# Side-chain recognition between a minibinder and the ribonuclease P protein

The target is the protein component of ribonuclease P from Betaproteobacteria, part of the enzyme that trims the 5′ leader from precursor tRNA. Its binding site spans helices, strands and loops, with exposed hydrophobic side chains bordered by arginines and lysines.

Target sequence: MAVAGVDLGFRSEHRLRKTDEFSSVFAFRKTLRGKHFNLLHRPNSAATARIGLVIAKKFVRSAVNRNLIRRIVRESFRLSRSKLPQSDIVVRVSVRMDTPDRHVLRAEIDELFARLT

Starting binder, 92 residues: QNNFSPEEARERTEEFMEELLRIMKDNYGDGDREEVKAEAAYAFEEKPGKPSPELHRAFLKALEENLAAEEEQLEEIVARGKEEFLEYFRSQ

The predicted pose of the binder on its target:
Amino acid sequence: MAVAGVDLGFRSEHRLRKTDEFSSVFAFRKTLRGKHFNLLHRPNSAATARIGLVIAKKFVRSAVNRNLIRRIVRESFRLSRSKLPQSDIVVRVSVRMDTPDRHVLRAEIDELFARLT
Amino acid sequence: QNNFSPEEARERTEEFMEELLRIMKDNYGDGDREEVKAEAAYAFEEKPGKPSPELHRAFLKALEENLAAEEEQLEEIVARGKEEFLEYFRSQ
Repeated sequence: MAVAGVDLGFRSEHRLRKTDEFSSVFAFRKTLRGKHFNLLHRPNSAATARIGLVIAKKFVRSAVNRNLIRRIVRESFRLSRSKLPQSDIVVRVSVRMDTPDRHVLRAEIDELFARLT
Repeated sequence: QNNFSPEEARERTEEFMEELLRIMKDNYGDGDREEVKAEAAYAFEEKPGKPSPELHRAFLKALEENLAAEEEQLEEIVARGKEEFLEYFRSQ
């Protein structure tokens, strides 16, 4: 449910989808580093922040755990989106995680998004 | 930035193509299509000695088109891309 003047939903227009969009973010070389995630980012000309994820199997073997991480990151992004700059953002898992801790990962991604604002 | 010896260029091309093959095989049949594209783009942009931006975009577009290909075709797709990269470096 949207609060007046703030859209807290997650829609397809908030997702990076094309290969050249991802390449453009990576080539820009701006990175905020966390313990488990790196947040790569580049200003865009769209009306809103947009997000993509990289969760390689070599870091997170379990599909259940990859889906958990996707949900954590997307929920944090959804709640942060109105405060984020107009940027394309890629969240990349950067270390192996055999047993992801939901609370630790959520606190980390919330902090990374806050550093971007 | 394009001052690689022929041996260095060949080694980087092989390393790059091996990483792309690994990404494709790791994600065949169960990878999120956008995430596979993002991982491949990251691998390319991370490594030095990559080819021109035009060749890079053409390769990633071909990879996109072949993500729906049968698993048995993936080796051939990567081998063809490897030959294109090697030909590019030989023409420098």

The binder lays its second helix across the target's Phe22 and Phe26, while its acidic residues meet the target's Arg15, Arg17, Lys57, Lys58 and Arg70. All structures and binding effects described here are computed, not measured. Each candidate is made from, and compared with, the best design so far, called the incumbent.

(1) Gly49→Pro alters a binder loop residue with no steady target contact. The substitution counts as a loss for predicted binding, and the incumbent stays. No reliable pose emerges. Proline may restrict a turn that needs glycine's flexibility.

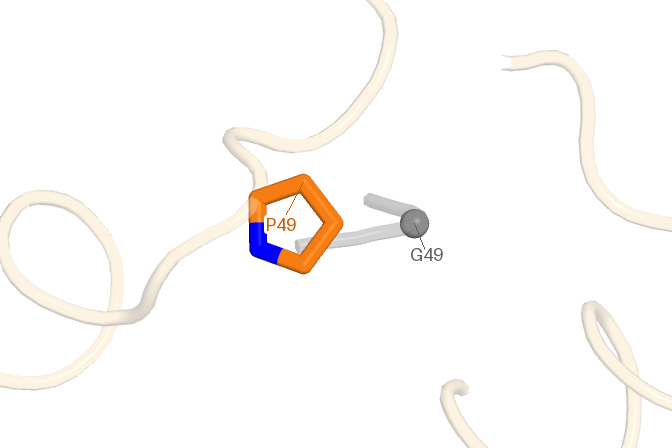
Gly49→Pro overlaid on the incumbent's pose, with the old side chain gray, the new one orange, and no target residue (blue in these close-ups) near enough to draw. Here and below, any dashes link polar atoms that lie close in one sampled model; the text follows the consensus of the predictions, so the two can differ.

(2) Glu34→Asp shortens a side chain in the binder's second helix that forms salt bridges with the target's Arg15 and Arg17 and rests against Arg17 and Phe22. Following the substitution, the modelled complex shows improved binding, and the candidate becomes the incumbent. Aspartate keeps both bridges but leaves Phe22, while the binder's Asp26 trades its backbone hydrogen bond to the target's Lys57 for packing. The shorter acid may hold the arginines at a smaller cost in flexibility.

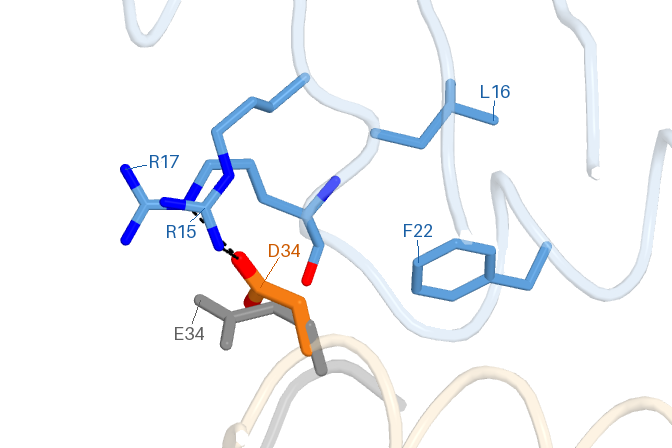
Glu34→Asp with the target's Arg15, Leu16, Arg17 and Phe22.

(3) Asp34→Tyr/Ala38→Gly/Leu60→Tyr replaces the acid paired with the target's Arg15 and Arg17, an alanine against its Phe22, and a leucine against its Thr19. Introducing the set sharply decreases predicted affinity, and it is discarded. The binder has no dependable placement. Lost charge pairing, a helix loosened by glycine and added bulk could each contribute.

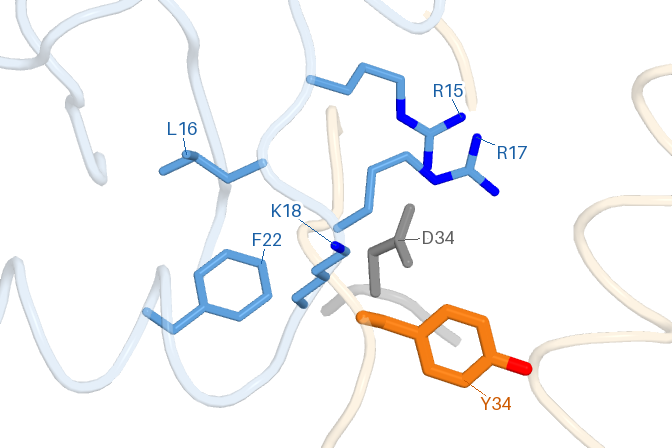
Asp34→Tyr overlaid on the incumbent's pose, near the target's Arg15, Arg17 and Phe22.

(4) Lys37→Asp/Lys47→Asp reverses two binder charges. Lys37 hydrogen-bonds to the backbone of the target's Arg17 and touches Phe22, whereas Lys47 has no regular partner. With these substitutions, computed binding goes far down, and the incumbent stands. The pose is uncertain. Aspartate probably cannot replace lysine's reach and hydrogen-bond donation at 37, though either change could be responsible.

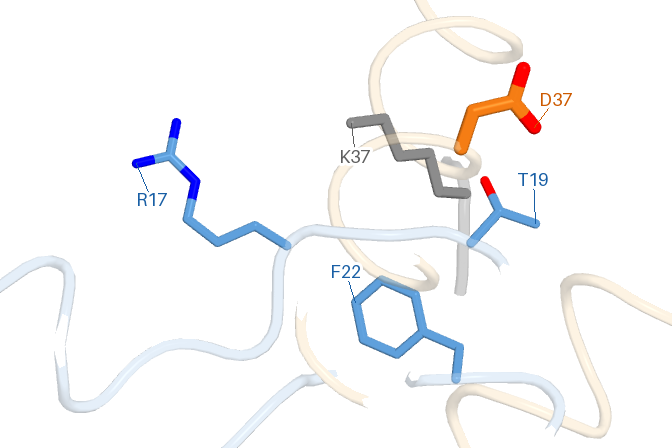
Lys37→Asp overlaid on the incumbent's pose, with the target's Arg17, Thr19 and Phe22.

(5) Ala38→Leu/Lys47→Trp enlarges both the binder residue against the target's Phe22 and one that makes no steady contact. The pair pushes predicted binding steeply downward and is dropped. No convincing complex results. Leucine may crowd the space beside Phe22, but its effect is not separated from the tryptophan's.

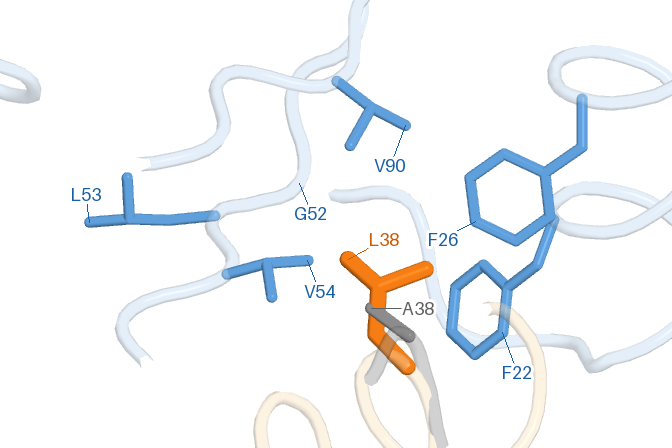
Ala38→Leu among the target's Phe22, Phe26, Leu53 and Val54.

(6) Asp26→Leu removes an acid in the binder's first helix that lies against the target's Lys57. It rates as a heavy loss for modelled binding and is not retained. The binder's position becomes uncertain. A carboxylate plausibly suits this lysine-rich loop even without a steady salt bridge, although the modest original contact hardly explains so large an effect.

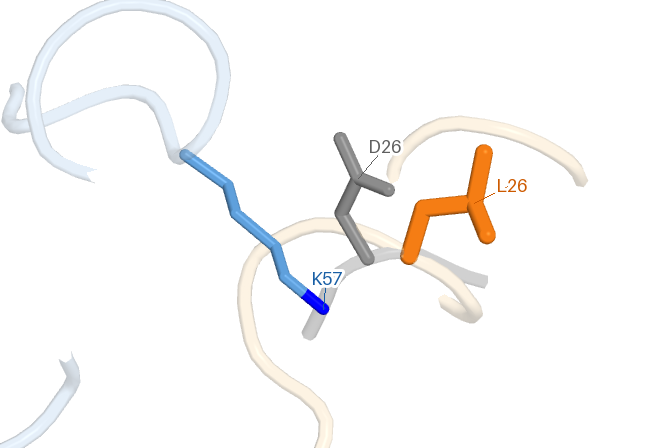
Asp26→Leu beside the target's Lys57.

(7) Ala38→Pro changes only the binder's contact with the target's Phe22. Following this substitution, the complex is predicted to show greatly impaired binding, so alanine stays. No trustworthy pose is found. Proline lacks the amide hydrogen needed within a helix and probably distorts the main binding surface.

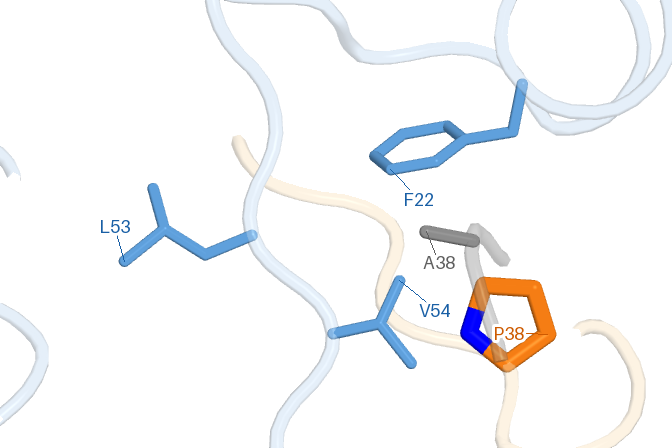
Ala38→Pro with the target's Phe22, Leu53 and Val54.

(8) Glu35→Phe/Glu45→Tyr/Phe59→His alters three binder positions. Glu35 touches the target's Leu53 and forms salt bridges with Arg70 and Arg74. Glu45 lies on the target's Ser23 and Phe26, with a backbone hydrogen bond to Arg29, and Phe59 has no steady contact. Introducing the set greatly lowers expected affinity, and the incumbent remains. Without a reliable pose the cause is open, but phenylalanine cannot supply the charge that paired with the arginines.

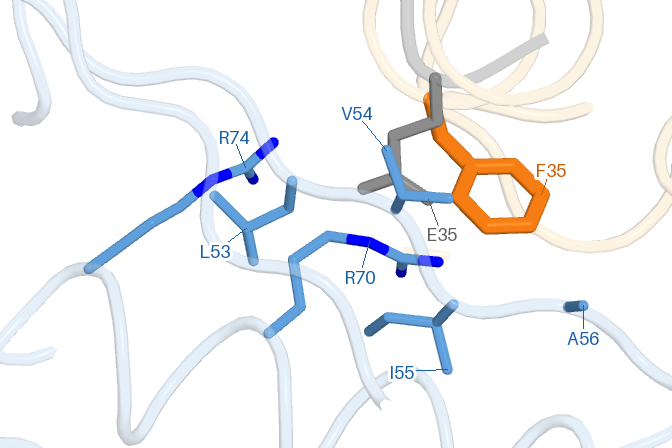
Glu35→Phe near the target's Leu53, Arg70 and Arg74.

(9) Ala9→Gly/Glu45→Ile combines a change away from the interface with replacement of the binder glutamate on the target's Ser23 and Phe26. With both made, predicted binding goes up, giving a new incumbent. Ile45 keeps those contacts and the backbone bond to the target's Arg29, and also reaches Ala27. The binder's Glu19 regains a salt bridge to the target's Lys58, while Gly9 touches no target residue steadily. Isoleucine plausibly suits this largely nonpolar patch better than a charge does, though neither substitution is tested alone.

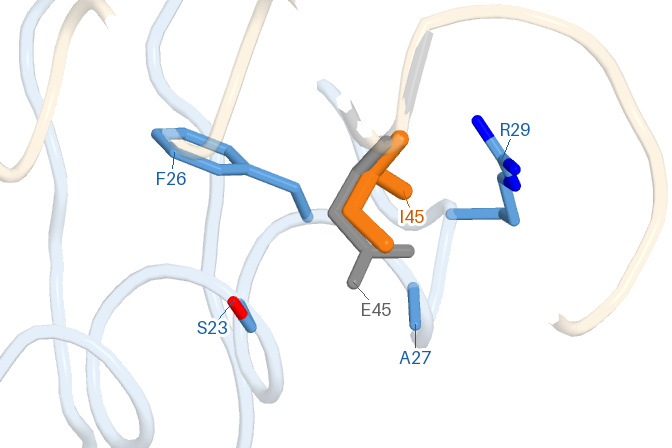
Glu45→Ile with the target's Ser23, Phe26, Ala27 and Arg29.

(10) Arg33→Glu/Lys50→Asn/Asn66→Leu changes three binder residues without steady target contacts. Together they push computed binding upward, and all are carried forward. The new side chains also lack partners, but the binder's Leu60 now touches the target's Asp20. The contacts explain little here. A more negative binder may better complement the basic target.

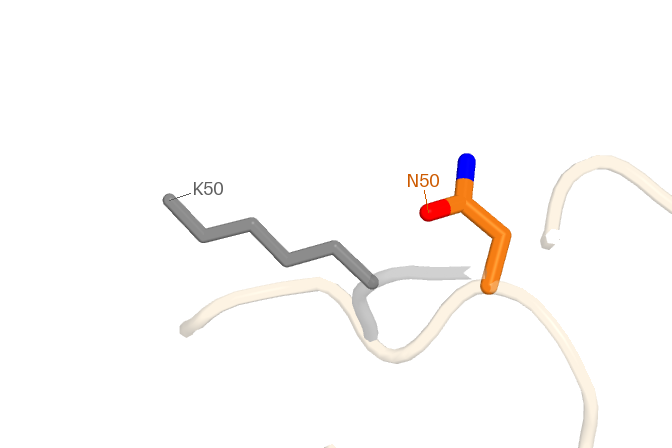
Lys50→Asn, with the earlier binder overlaid on the new pose and no target residue near enough to draw.

(11) Ile45→Ser/Leu67→Asn replaces the binder isoleucine covering the target's Ser23, Phe26 and Ala27, along with a leucine outside the interface. The pair is best called neutral for predicted binding, and the incumbent is kept. Ser45 gives up the packing and makes a backbone hydrogen bond to the target's Arg29. Asn67 makes no steady contact, and the binder's Leu60 leaves the target's Asp20. Nonpolar bulk at 45 thus appears dispensable, and any benefit there in candidate 9 may have come from removing glutamate.

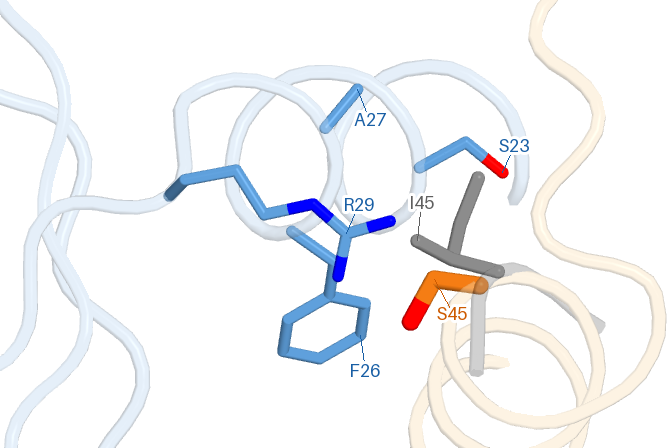
Ile45→Ser with the target's Ser23, Phe26, Ala27 and Arg29.

(12) Glu33→Gln/Pro48→Phe changes residues at opposite ends of the binder's second helix, neither in steady contact with the target. Following the substitutions, the modelled complex shows improved binding and becomes the incumbent. Neither new residue gains a partner, so contacts do not account for the result. Replacing proline may settle the helix end. A negative charge at 33 is evidently not required.

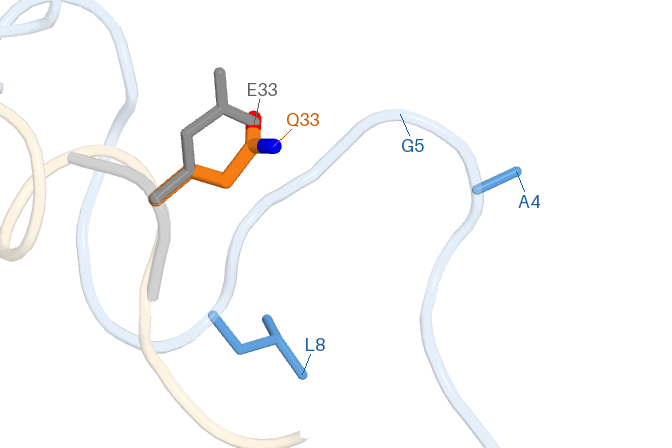
Glu33→Gln with the target's Ala4, Gly5 and Leu8.

(13) Ala38→Gln/Glu39→Lys replaces the binder alanine on the target's Phe22 and the glutamate on its Val54 and Ala56. Introducing the pair strongly decreases predicted affinity, and it is set aside. Gln38 touches the target's Phe22, Gly52 and Val54 and hydrogen-bonds to the Leu53 backbone, while Lys39 only grazes Val54, Ile55 and Ala56. The binder's Glu19, Asp26 and Glu35 lose their contacts with the target's Lys58, Lys57 and Leu53, respectively. Glutamine may displace the helix, and lysine may be repelled by the basic surroundings.

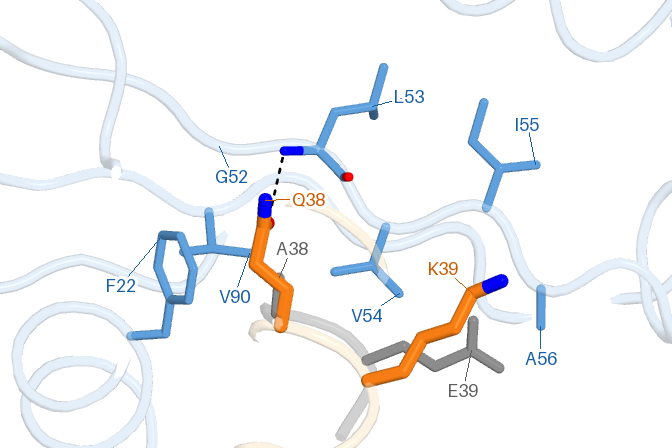
Ala38→Gln/Glu39→Lys with the target's Phe22 and the stretch from Gly52 to Ala56.

(14) Glu35→Leu/Glu39→Lys removes the binder acid paired with the target's Arg70 and Arg74 and reverses the charge beside its Val54 and Ala56. With these changes, expected binding falls steeply, and the incumbent holds. Leu35 merely brushes the target's Ile55, and Lys39 has no steady partner. Binder contacts with the target's Lys57 and Lys58 vanish, as does Gly49's backbone bond to the target's Arg29. Losing two acids on a face that meets basic residues is the likely cause.

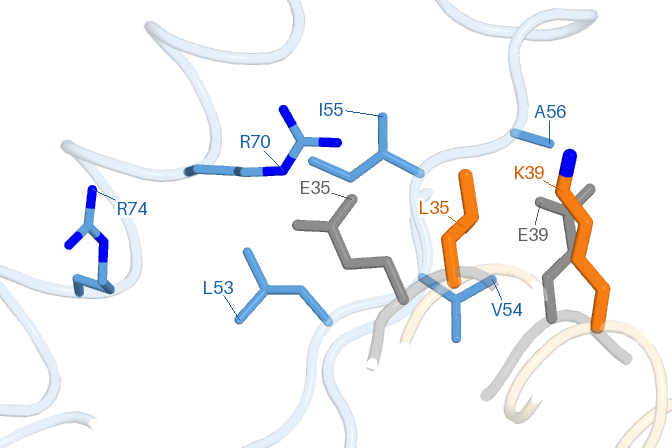
Glu35→Leu/Glu39→Lys near the target's Val54, Ile55, Ala56, Arg70 and Arg74.

(15) Arg22→Lys/Lys37→Arg exchanges basic residues in the binder. Arg22 sits near the like charge of the target's Lys58, and Lys37 bonds to the target's Arg17 backbone while touching Thr19 and Phe22. The exchange moves predicted binding little either way and is not adopted. Lys22 has no steady contact, and Arg37 keeps the packing without the hydrogen bond. The binder's Asp30 gains a salt bridge to the target's Lys57, while Glu19, Asp26 and Glu35 lose contacts with the target's Lys58, Lys57 and Arg74, respectively. These changes may offset each other, and a long basic side chain seems sufficient at 37.

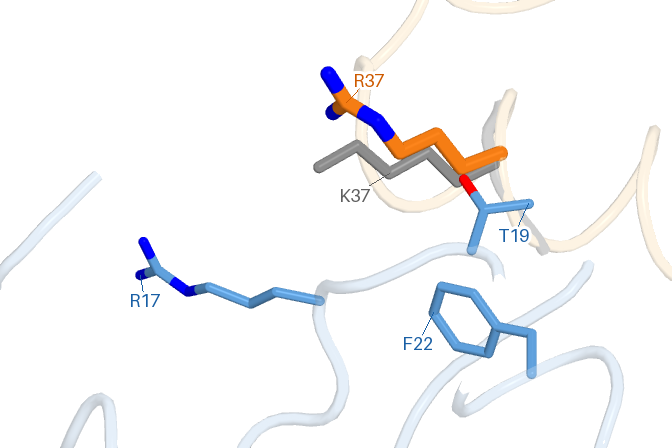
Lys37→Arg with the target's Arg17, Thr19 and Phe22.

(16) Asp34→Arg/Glu35→Gln/Ala38→Ser alters the binder acids paired with the target's Arg15 and with its Arg70 and Arg74, plus the alanine on its Phe22. The set amounts to a large loss for modelled binding and is rejected. Arg34 now lies against the positive Arg15. Gln35 and Ser38 hydrogen-bond to the target backbone at Ile55 and Leu53, respectively, while the binder's Lys37 loses its hold on the target's Arg17 and Phe22. The new bonds apparently cannot repay the lost salt bridges and added repulsion.

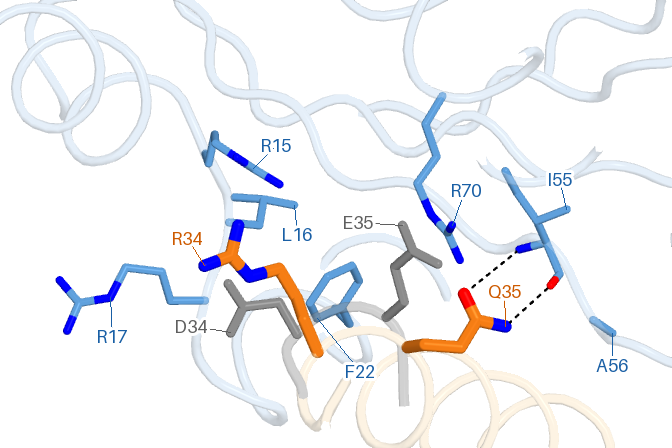
Asp34→Arg/Glu35→Gln with the target's Arg15, Arg17, Ile55 and Arg70.

(17) Ala41→Ile/Tyr42→Phe enlarges the binder alanine on the target's Phe22 and Phe26 and removes the hydroxyl from the tyrosine on its Phe26 and Arg92. Following the substitutions, the complex shows impaired binding in the prediction, and the incumbent stays. Phe42 keeps tyrosine's partners, and Ile41 additionally reaches the target's Thr19 and Ser23. The binder's Ile45, however, leaves the target's Ser23 and Ala27, and takes over from Gly49 the backbone bond to the target's Arg29. Extra bulk at 41 may lift the helix, though the missing hydroxyl could also matter.

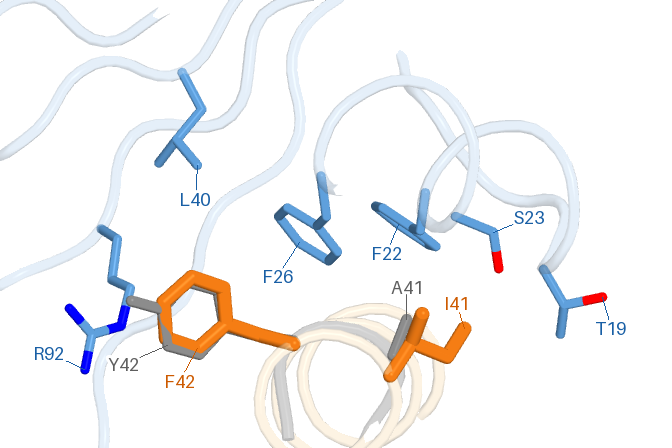
Ala41→Ile/Tyr42→Phe with the target's Thr19, Phe22, Ser23, Phe26 and Arg92.

The best design overall is candidate 12, which carries Ala9→Gly/Arg33→Gln/Glu34→Asp/Glu45→Ile/Pro48→Phe/Lys50→Asn/Asn66→Leu. It is predicted to bind far better than the starting design, with a confidently modelled interface.

Final sequence: QNNFSPEEGRERTEEFMEELLRIMKDNYGDGDQDEVKAEAAYAFIEKFGNPSPELHRAFLKALEELLAAEEEQLEEIVARGKEEFLEYFRSQ

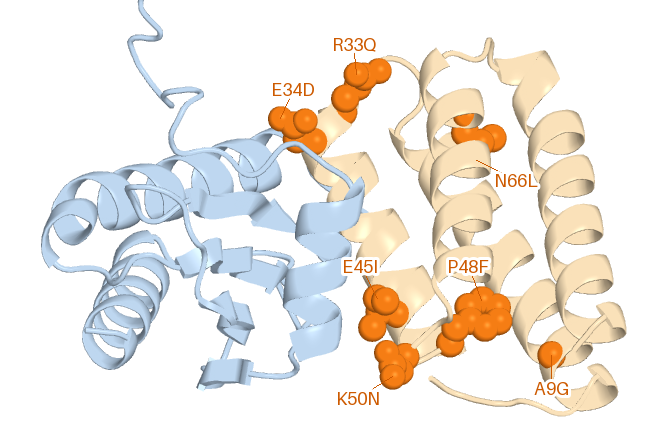
The final complex, with the target pale blue, the binder pale orange, and side chains that differ from the start as orange spheres.

The predictions favor a helix that lies close against the target's Phe22 and Phe26 and is flanked by acids. Alanine is preferred at binder positions 38 and 41, beside the aromatic Tyr42. Every candidate that replaces either alanine fares worse, even with added contacts, although only proline at 38 is tested alone. Position 45 accepts isoleucine or serine, and 37 a long basic residue. The binder's third helix adds packing around the target's Thr19, Asp20 and Ser23.

Among the binder's acids, the predictions favor Asp34 toward the target's Arg15 and Arg17, Glu35 toward its Arg70 and Arg74, Asp26 beside its Lys57, and Glu39 over its Val54 and Ala56. They disfavor removing or reversing these charges, crowding the central alanines, and placing proline at binder position 38 or 49.